Refining an antibody against trimethylamine corrinoid protein

The target is the B12-binding N-terminal domain of trimethylamine corrinoid protein from Methanosarcina barkeri. The site is a largely helical surface where hydrophobic side chains lie beside acidic ones. The binder is an antibody Fv. All structures and changes in binding described here come from computation, not measurement.

Target sequence: MANKEEIIAKAKEAITDFDDELAEEVANEALAAGIDPVELIEKGFTAGMEEVGEKFGQGELFLPHVLAAAEAMNSGIKVITPEMEKRKSQTK

Starting antibody: VH: QVQLVQSGAEVKKPGSSVKVSCKASGYIYTFYLESWVRQAPGQGLEYLGIIFPLFSFTNYNEKFKGRVTITADKSTSTAYMELSSLRSEDTAVYYCARLTFGHDPEHRHEYVWGQGTMVTVSS VL: DVVMTQSPLSLPVTLGQPASISCRSSQSVPDKKGYTFIYWFQQRPGQSPRRLIYKASKRASGVPDRFSGSGSGTDFTLKISRVEAEDVGVYYCMQIGLRGITFGQGTKLEIK

Here is the predicted structure of the unmutated complex.
């Protein structure tokens, strides 16, 4: 079983490679490994979006790449939304 | 439901500048693009530029390059568009519009428009 | 650089009849990993534009099912299966491309 750092790195990679299938896979893997969904979003998916945004600003990527990265992120978040709703319910 | 509220109408003289604000309300922090579009009286929609506020990266329509500046203040959820060296041809309604990305499946591709800001440039 | 050309520019329609609006891009619209960044907006008289269709064919929330979008490559179509009085207004296609955002000229839909 991959450790937390490896799973988070794959989440970042899924965004920077515009890979919606990998984003979904790594989100499932993170849940199975008991990784905090908030941590996965912030350190994985969001970190990937930051890298995409930086390359966009440098002229290395363009607007369709930013949108593709956002769609990949949405695919991963779709997987973890039910778990986040459970945590919200438990912390009222 | 994100709502975009723009600053009020302005009357400007040629050669001056105008700065229009666009404040989001009901906002949940997400990644988003904010675009600026104008519409001269009786005319179609014309793109001015966009900003990706999380990173303050911009793209401008080359027609307006050098005259338009788009900025954002993340702490107040407000974006700004400044158009300089105004001419009578710049008389238009100026819109902000936002494409949002978030973990809410129902609002993932929300493209929301502000109410518009009339800018009149007259001598 | 991308030019979006709408046809027709004026569209008089009898109530209850179908309407069809074409949008043609001068270059193939970017489709990164199955994402087609074509949008349709409706602007009723005196109002801000409002979303109708995103990703060429998907209806935005709250849009009646009489509106549909289709197309790929350079050719896109907005259809209204049965025009109602509330559908009066100007319809715009929009693409999000490498150099930013480009709108079509608009199609003015009127009840004749």
């Amino acid at each position: 079983m991959a450790n937390k750092e490896e799973i988070i790195a794959k989440a970042k990679e899924a965004i920077t490679d515009f890979d919606d299938e990998l984003a979904e896979e790594v989100a499932n893997e993170a849940l199975a490994a008991g990784i905090d969904p908030v941590e996965l979003i912030e350190k994985g998916f969001t970190a990937g979006m930051e890298e995409v945004g930086e390359k966009f600003g440098q002229g290395e990527l363009f607007l369709p790449h930013v949108l593709a990265a956002a769609e990949a992120m949405n695919s991963g978040i779709k997987v973890i939304t039910p778990e986040m709703e459970k945590r919200k319910s438990q912390t009222k | 439901q994100v709502q975009l509220v723009q600053s009020g109408a302005e009357v400007k003289k040629p050669g001056s500048s105008v700065k229009v604000s666009c404040k989001a309300s009901g906002y949940i922090y997400t990644f988003y693009l904010e675009s600026w579009v104008r519409q001269a009286p009786g005319q179609g929609l014309e793109y001015l530029g966009i900003i990706f506020p999380l990173f303050s990266f911009t793209n401008y329509n080359e027609k307006f390059k050098g005259r338009v500046t788009i900025t954002a203040d993340k702490s107040t959820s407000t974006a700004y568009m400044e158009l300089s060296s105004l001419r009578s041809e710049d008389t238009a309604v100026y819109y902000c519009a936002r494409l949002t990305f978030g973990h809410d499946p129902e609002h993932r591709h929300e493209y929301v428009w502000g109410q518009g800001t009339m800018v009149t440039v007259s001598s | 650089d991308v030019v979006m050309t709408q046809s027709p520019l004026s569209l008089p329609v009898t109530l209850g009849q179908p309407a069809s609006i074409s949008c043609r891009s001068s270059q193939s619209v970017p489709d990164k990993k199955g994402y087609t960044f074509i949008y349709w907006f409706q602007q009723r008289p005196g109002q801000s534009p409002r979303r109708l269709i995103y990703k060429a064919s998907k209806r935005a929330s709250g849009v009646p099912d009489r509106f549909s979008g289709s197309g790929s490559g350079t050719d896109f179509t907005l259809k209204i299966s049965r025009v109602e009085a509330e559908d009066v207004g100007v319809y715009y296609c929009m693409q999000i491309g490498l150099r930013g955002i480009t709108f079509g000229q608009g199609t003015k839909l009127e009840i004749k």

Heavy- and light-chain residues carry the prefixes H: and L:, target residues carry none, and numbering is sequential along each chain. Initially, heavy-chain phenylalanines cover M49, F56, V66 and A70, while the light chain meets F18, L63, P64, L67 and E71. Each design is built on the best so far, called the baseline, and compared with it.

The binder is first changed by H:N59W, L:P30W and L:K32W, with no net effect on predicted binding. H:W59 in CDR-H2 turns a glancing contact into packing on F56 and L63. In CDR-L1, L:W30 adds H65, but position 32 gives up A68. The pose shifts and H:F55 loses contacts, which may cancel the gains. The baseline stays.

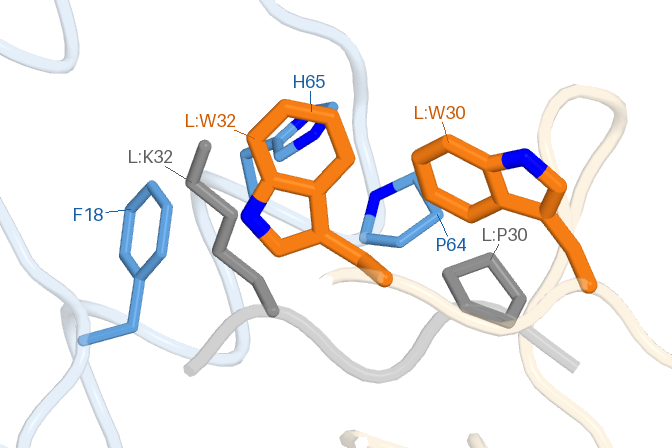
L:K32W and L:P30W near F18, P64 and H65, with old side chains gray, new ones orange and target residues blue. Here and below, any dashes link polar atoms that lie close in one sampled model; the discussion ignores those that don't recur across predictions.

The H:H109T variant shows essentially unchanged binding in the model. The CDR-H3 histidine hydrogen-bonds to E71, whereas threonine only grazes E71 and L67. The shifted pose trades CDR-H2 contacts for new ones in CDR-H1, perhaps masking the lost bond. The mutation is dropped.

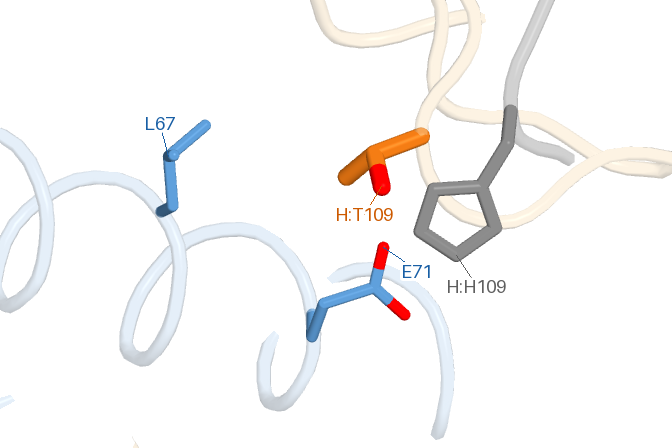
H:H109T beside L67 and E71.

H:R108D with H:H109Q leaves the predicted hold on the target slightly tighter. The old CDR-H3 residues touch N74 and E71, respectively, yet neither replacement makes a lasting contact. The benefit may be indirect, since the pose moves and brings H:L33 onto L67 and H:F57 onto V66. Both mutations enter the baseline.

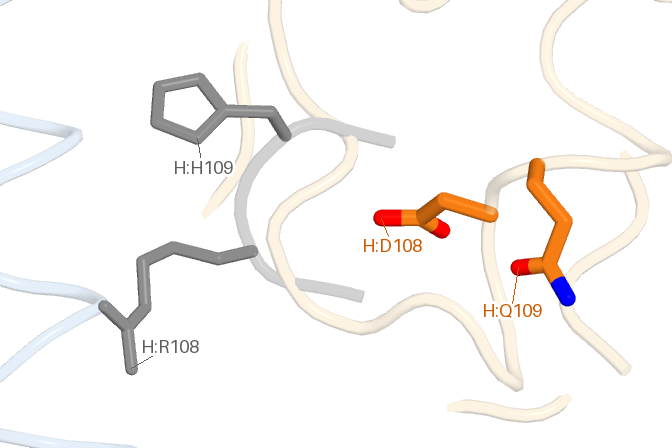
H:R108D and H:H109Q, with no target residue near enough to draw.

On this prediction, H:F101L would make binding no different. The CDR-H3 ring rests on A70, while leucine lies against E71 and N74. The position appears to accept either hydrophobic shape, and the baseline is unchanged.

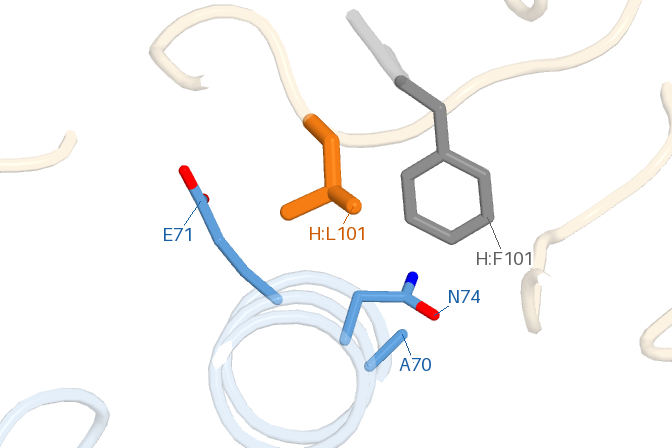
H:F101L with A70, E71 and N74.

The next design introduces L:K32Y, L:G97L and L:G100F, and predicted binding is probably impaired. Tyrosine exchanges the lysine's F18 contact for P64 and H65. The enlarged CDR-L3 residues only skim the target, as the glycines do. Glycine permits unusual backbone shapes, so replacing it may disturb the loop and contribute to the altered pose. None is kept.

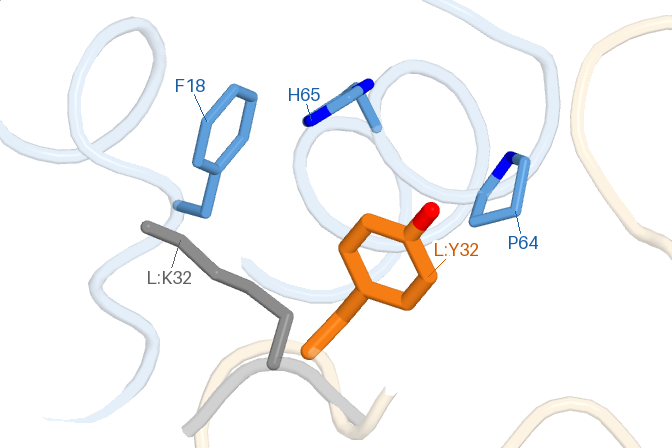
L:K32Y with F18, P64 and H65.

The variant with H:H103K, L:K32I and L:Y35K shows better predicted binding. In CDR-L1, isoleucine retains F18 and adds P64, H65 and A68, a largely nonpolar patch suited to a branched hydrocarbon. L:K35 replaces tyrosine's hydrogen bond to D20 with salt bridges to D20 and E71, and also bonds to the A68 backbone. In CDR-H3, H:K103 loses histidine's bond to E71. The light-chain changes look the likelier explanation, though none is isolated. All three carry forward.

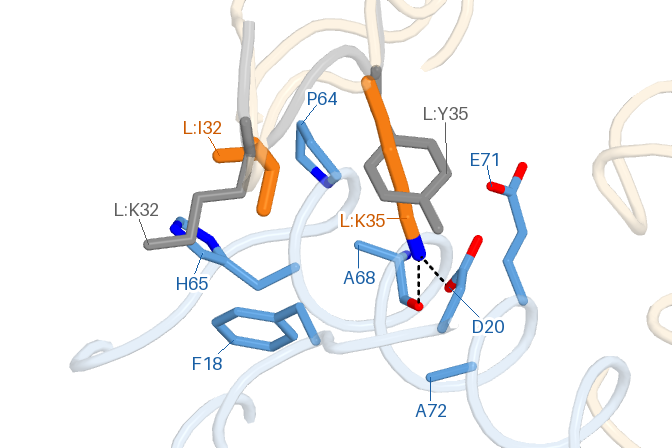
L:Y35K and L:K32I among F18, D20, P64, H65, A68 and E71.

H:F57A leaves the modelled grip slightly tighter than the baseline's. The CDR-H2 phenylalanine touches F56, L63 and V66, and alanine keeps only F56. The contacts do not explain the gain, although the ring may be somewhat crowded here. Alanine is retained.

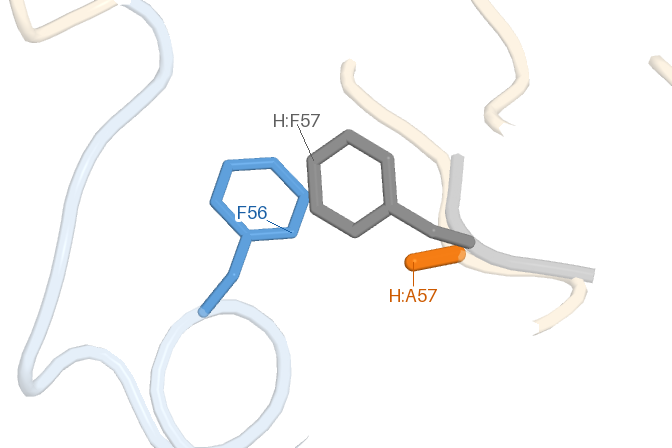
H:F57A next to F56.

Together, H:F101L, H:K103Y and L:K35Y would make predicted binding no different. H:Y103 reaches N74, I77 and K78, where lysine has no settled partner. However, H:L101 keeps A70 without the ring's L67 and E71 contacts, and L:Y35 swaps the D20 salt bridge for a hydrogen bond. Gains and losses plausibly balance, and the baseline stands.

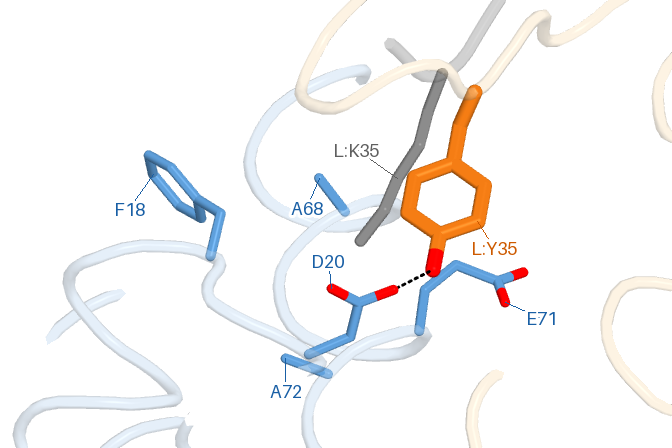
L:K35Y near D20, A68 and E71.

The binder is changed by H:K103I, L:F37V and L:G97V, and computed binding suffers. H:I103 gains packing from N74 to T81, and L:V97 remains marginal. The CDR-L1 ring of L:F37 spans P64, L67, A68 and E71, whereas valine hardly reaches L67. Losing that broad cover is a plausible cause, though the pose also shifts. The design is discarded.

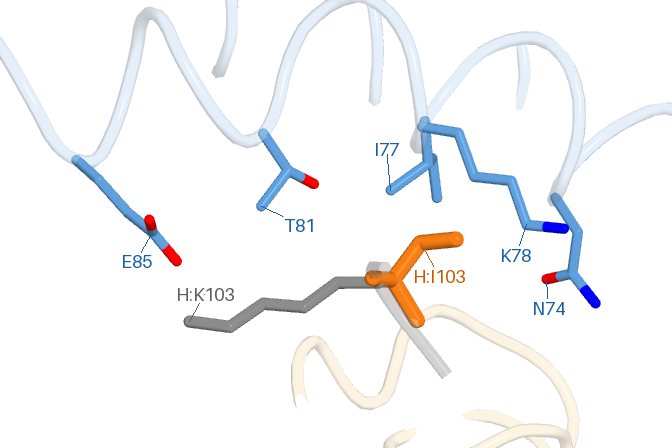
H:K103I alongside N74, I77, K78 and T81.

The variant combining H:F101L and L:K33S shows poorer predicted binding. Leucine leaves the ring's L67, A70 and E71 contacts for N74. In CDR-L1, serine still touches F18, but bonds to its backbone instead of that of D17. Since H:F101L alone is neutral on an earlier baseline, suspicion falls on removing a positive charge near the target's aspartates. Neither is adopted.

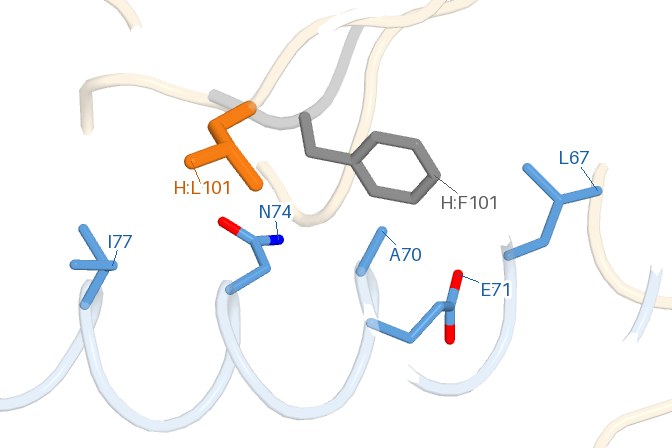
H:F101L amid L67, A70, E71 and N74.

H:F31L, H:F101L and L:I96P leave the expected hold about as it was. In CDR-H1, H:L31 keeps M49 and trades V66 and A70 for M73. H:L101 now covers V66 and A70, while proline in CDR-L3 preserves isoleucine's contacts with L63 and L67. Hydrophobic packing seems merely redistributed, and the baseline remains.

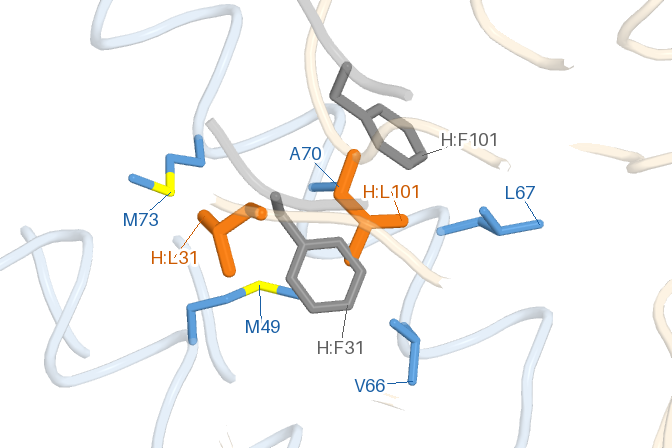
H:F101L and H:F31L with M49, V66, L67, A70 and M73.

By this calculation, H:F31L, H:F101L, H:G102L and H:H107G would make binding slightly stronger. H:L31 again meets M49 and M73. H:L101 sits on A70 and supplies a backbone hydrogen bond to N74, previously made by H:G102, while the new H:L102 side chain lies on M73 and N74. Position 107 of CDR-H3 has no stable contact before or after. Added packing may help, but so might altered loop flexibility. All four join the baseline.

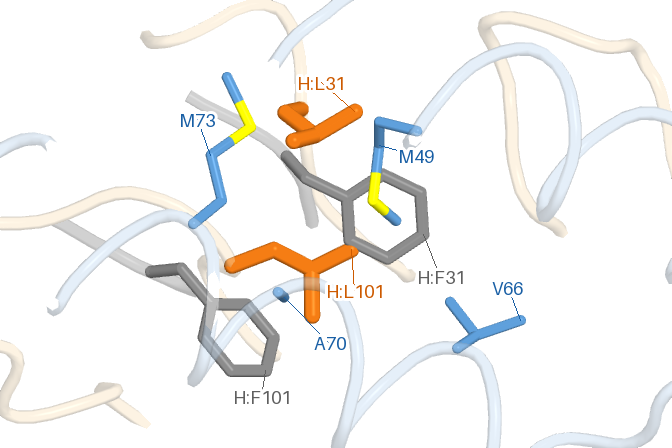
H:F101L and H:F31L beside M49, V66, A70 and M73.

Another design brings in H:Q109F, L:P30V, L:K33S and L:K35Y, and the prediction is impaired binding. H:F109 gains packing on A70 and E71, and L:V30 keeps P64. Removing the two CDR-L1 lysines eliminates their salt bridges to D19 and D20. That loss may dominate, even though H:K103 now pairs with E71. The baseline is kept.

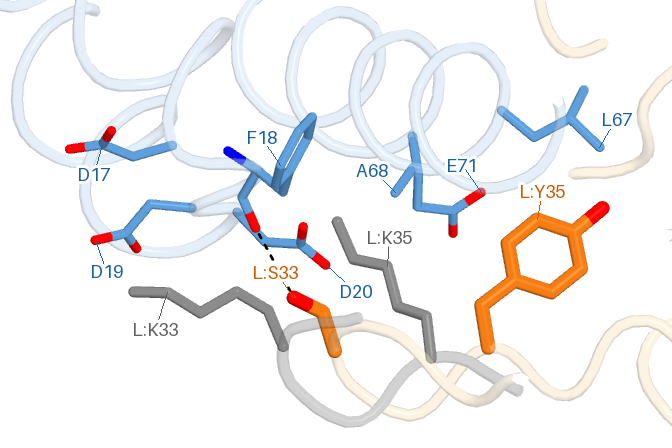
L:K35Y and L:K33S near F18, D19, D20 and E71.

The variant carrying H:F55N, L:P30F and L:I96W shows better modelled binding. In CDR-H2, asparagine gives up the ring's E50 contact but hydrogen-bonds to the backbone of G53, which has no side chain to shield it. Neighbouring H:L54 settles on M49 and E50. L:F30 adds H65 to P64, and L:W96 offers L63 and L67 a larger surface. Any of these may contribute, and all three mutations are retained.

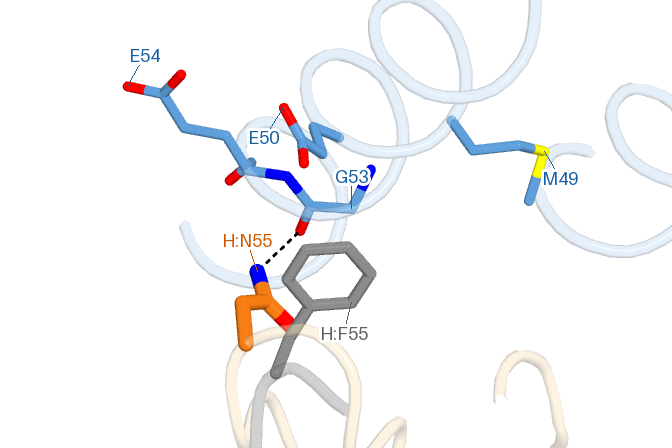
H:F55N with M49, E50, G53 and E54.

H:P105H, L:F30V, L:K35V and L:W96P leave the predicted hold much the same. CDR-H3 position 105 still lacks a firm contact, L:V30 loses H65, and L:P96 keeps L63 and L67. L:V35 forfeits the salt bridges to D20 and E71. A new bridge from H:K103 to E71 may compensate, but the contacts do not fully explain this tolerance. The baseline stays.

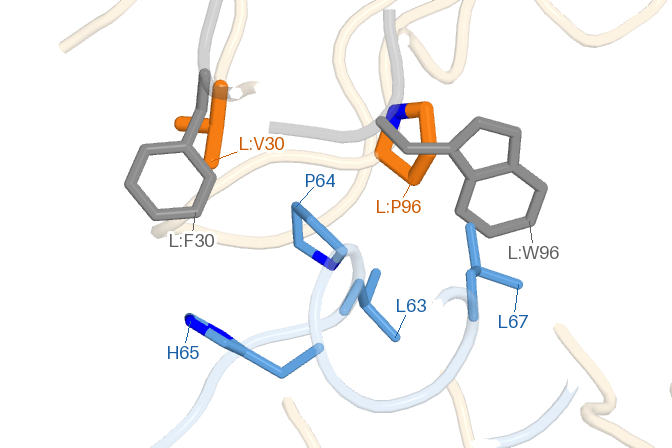
L:W96P and L:F30V by L63, P64, H65 and L67.

The best design overall is therefore the one completed by H:F55N, L:P30F and L:I96W. It also carries H:F31L, H:F57A, H:F101L, H:G102L, H:H103K, H:H107G, H:R108D, H:H109Q, L:K32I and L:Y35K. It is predicted to bind far better than the starting antibody, with a confidently modelled interface.

Final antibody: VH: QVQLVQSGAEVKKPGSSVKVSCKASGYIYTLYLESWVRQAPGQGLEYLGIIFPLNSATNYNEKFKGRVTITADKSTSTAYMELSSLRSEDTAVYYCARLTLLKDPEGDQEYVWGQGTMVTVSS VL: DVVMTQSPLSLPVTLGQPASISCRSSQSVFDIKGKTFIYWFQQRPGQSPRRLIYKASKRASGVPDRFSGSGSGTDFTLKISRVEAEDVGVYYCMQWGLRGITFGQGTKLEIK

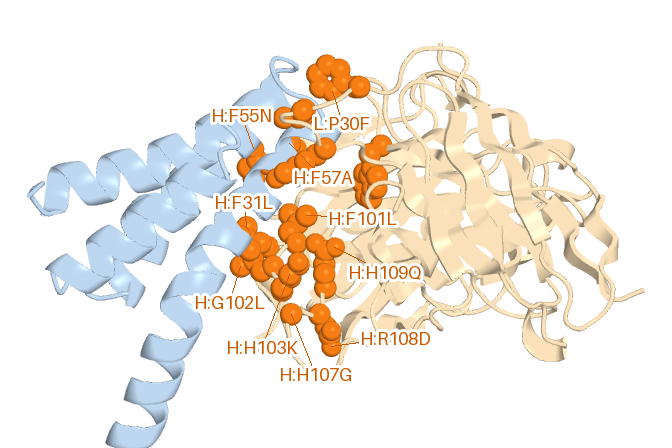
The final complex, with the target pale blue, the binder pale orange and side chains that differ from the start as orange spheres.

For this target, the predictions favor hydrophobic cover from L63 to A68, centred on aromatic L:F37 and branched L:I32, which also reaches F18. L:F30 and L:W96 extend that cover, although smaller nonpolar residues are tolerated there. On the heavy chain, the favored combination places leucines at 31, 101 and 102 over M49, A70 and M73, a hydrogen-bonding side chain at 55 beside G53, and a small one at 57 against F56.

The predictions also favor positive charge facing D19, D20 and E71, from L:K33, L:K35 and L:K55, though L:K35 can be replaced in some combinations. They argue against replacing L:K33 with serine, shrinking L:F37 or enlarging L:G97, with the caution that each is tested only alongside other mutations. Extra bulk is no reliable gain, because new contacts at one position often come with losses at another.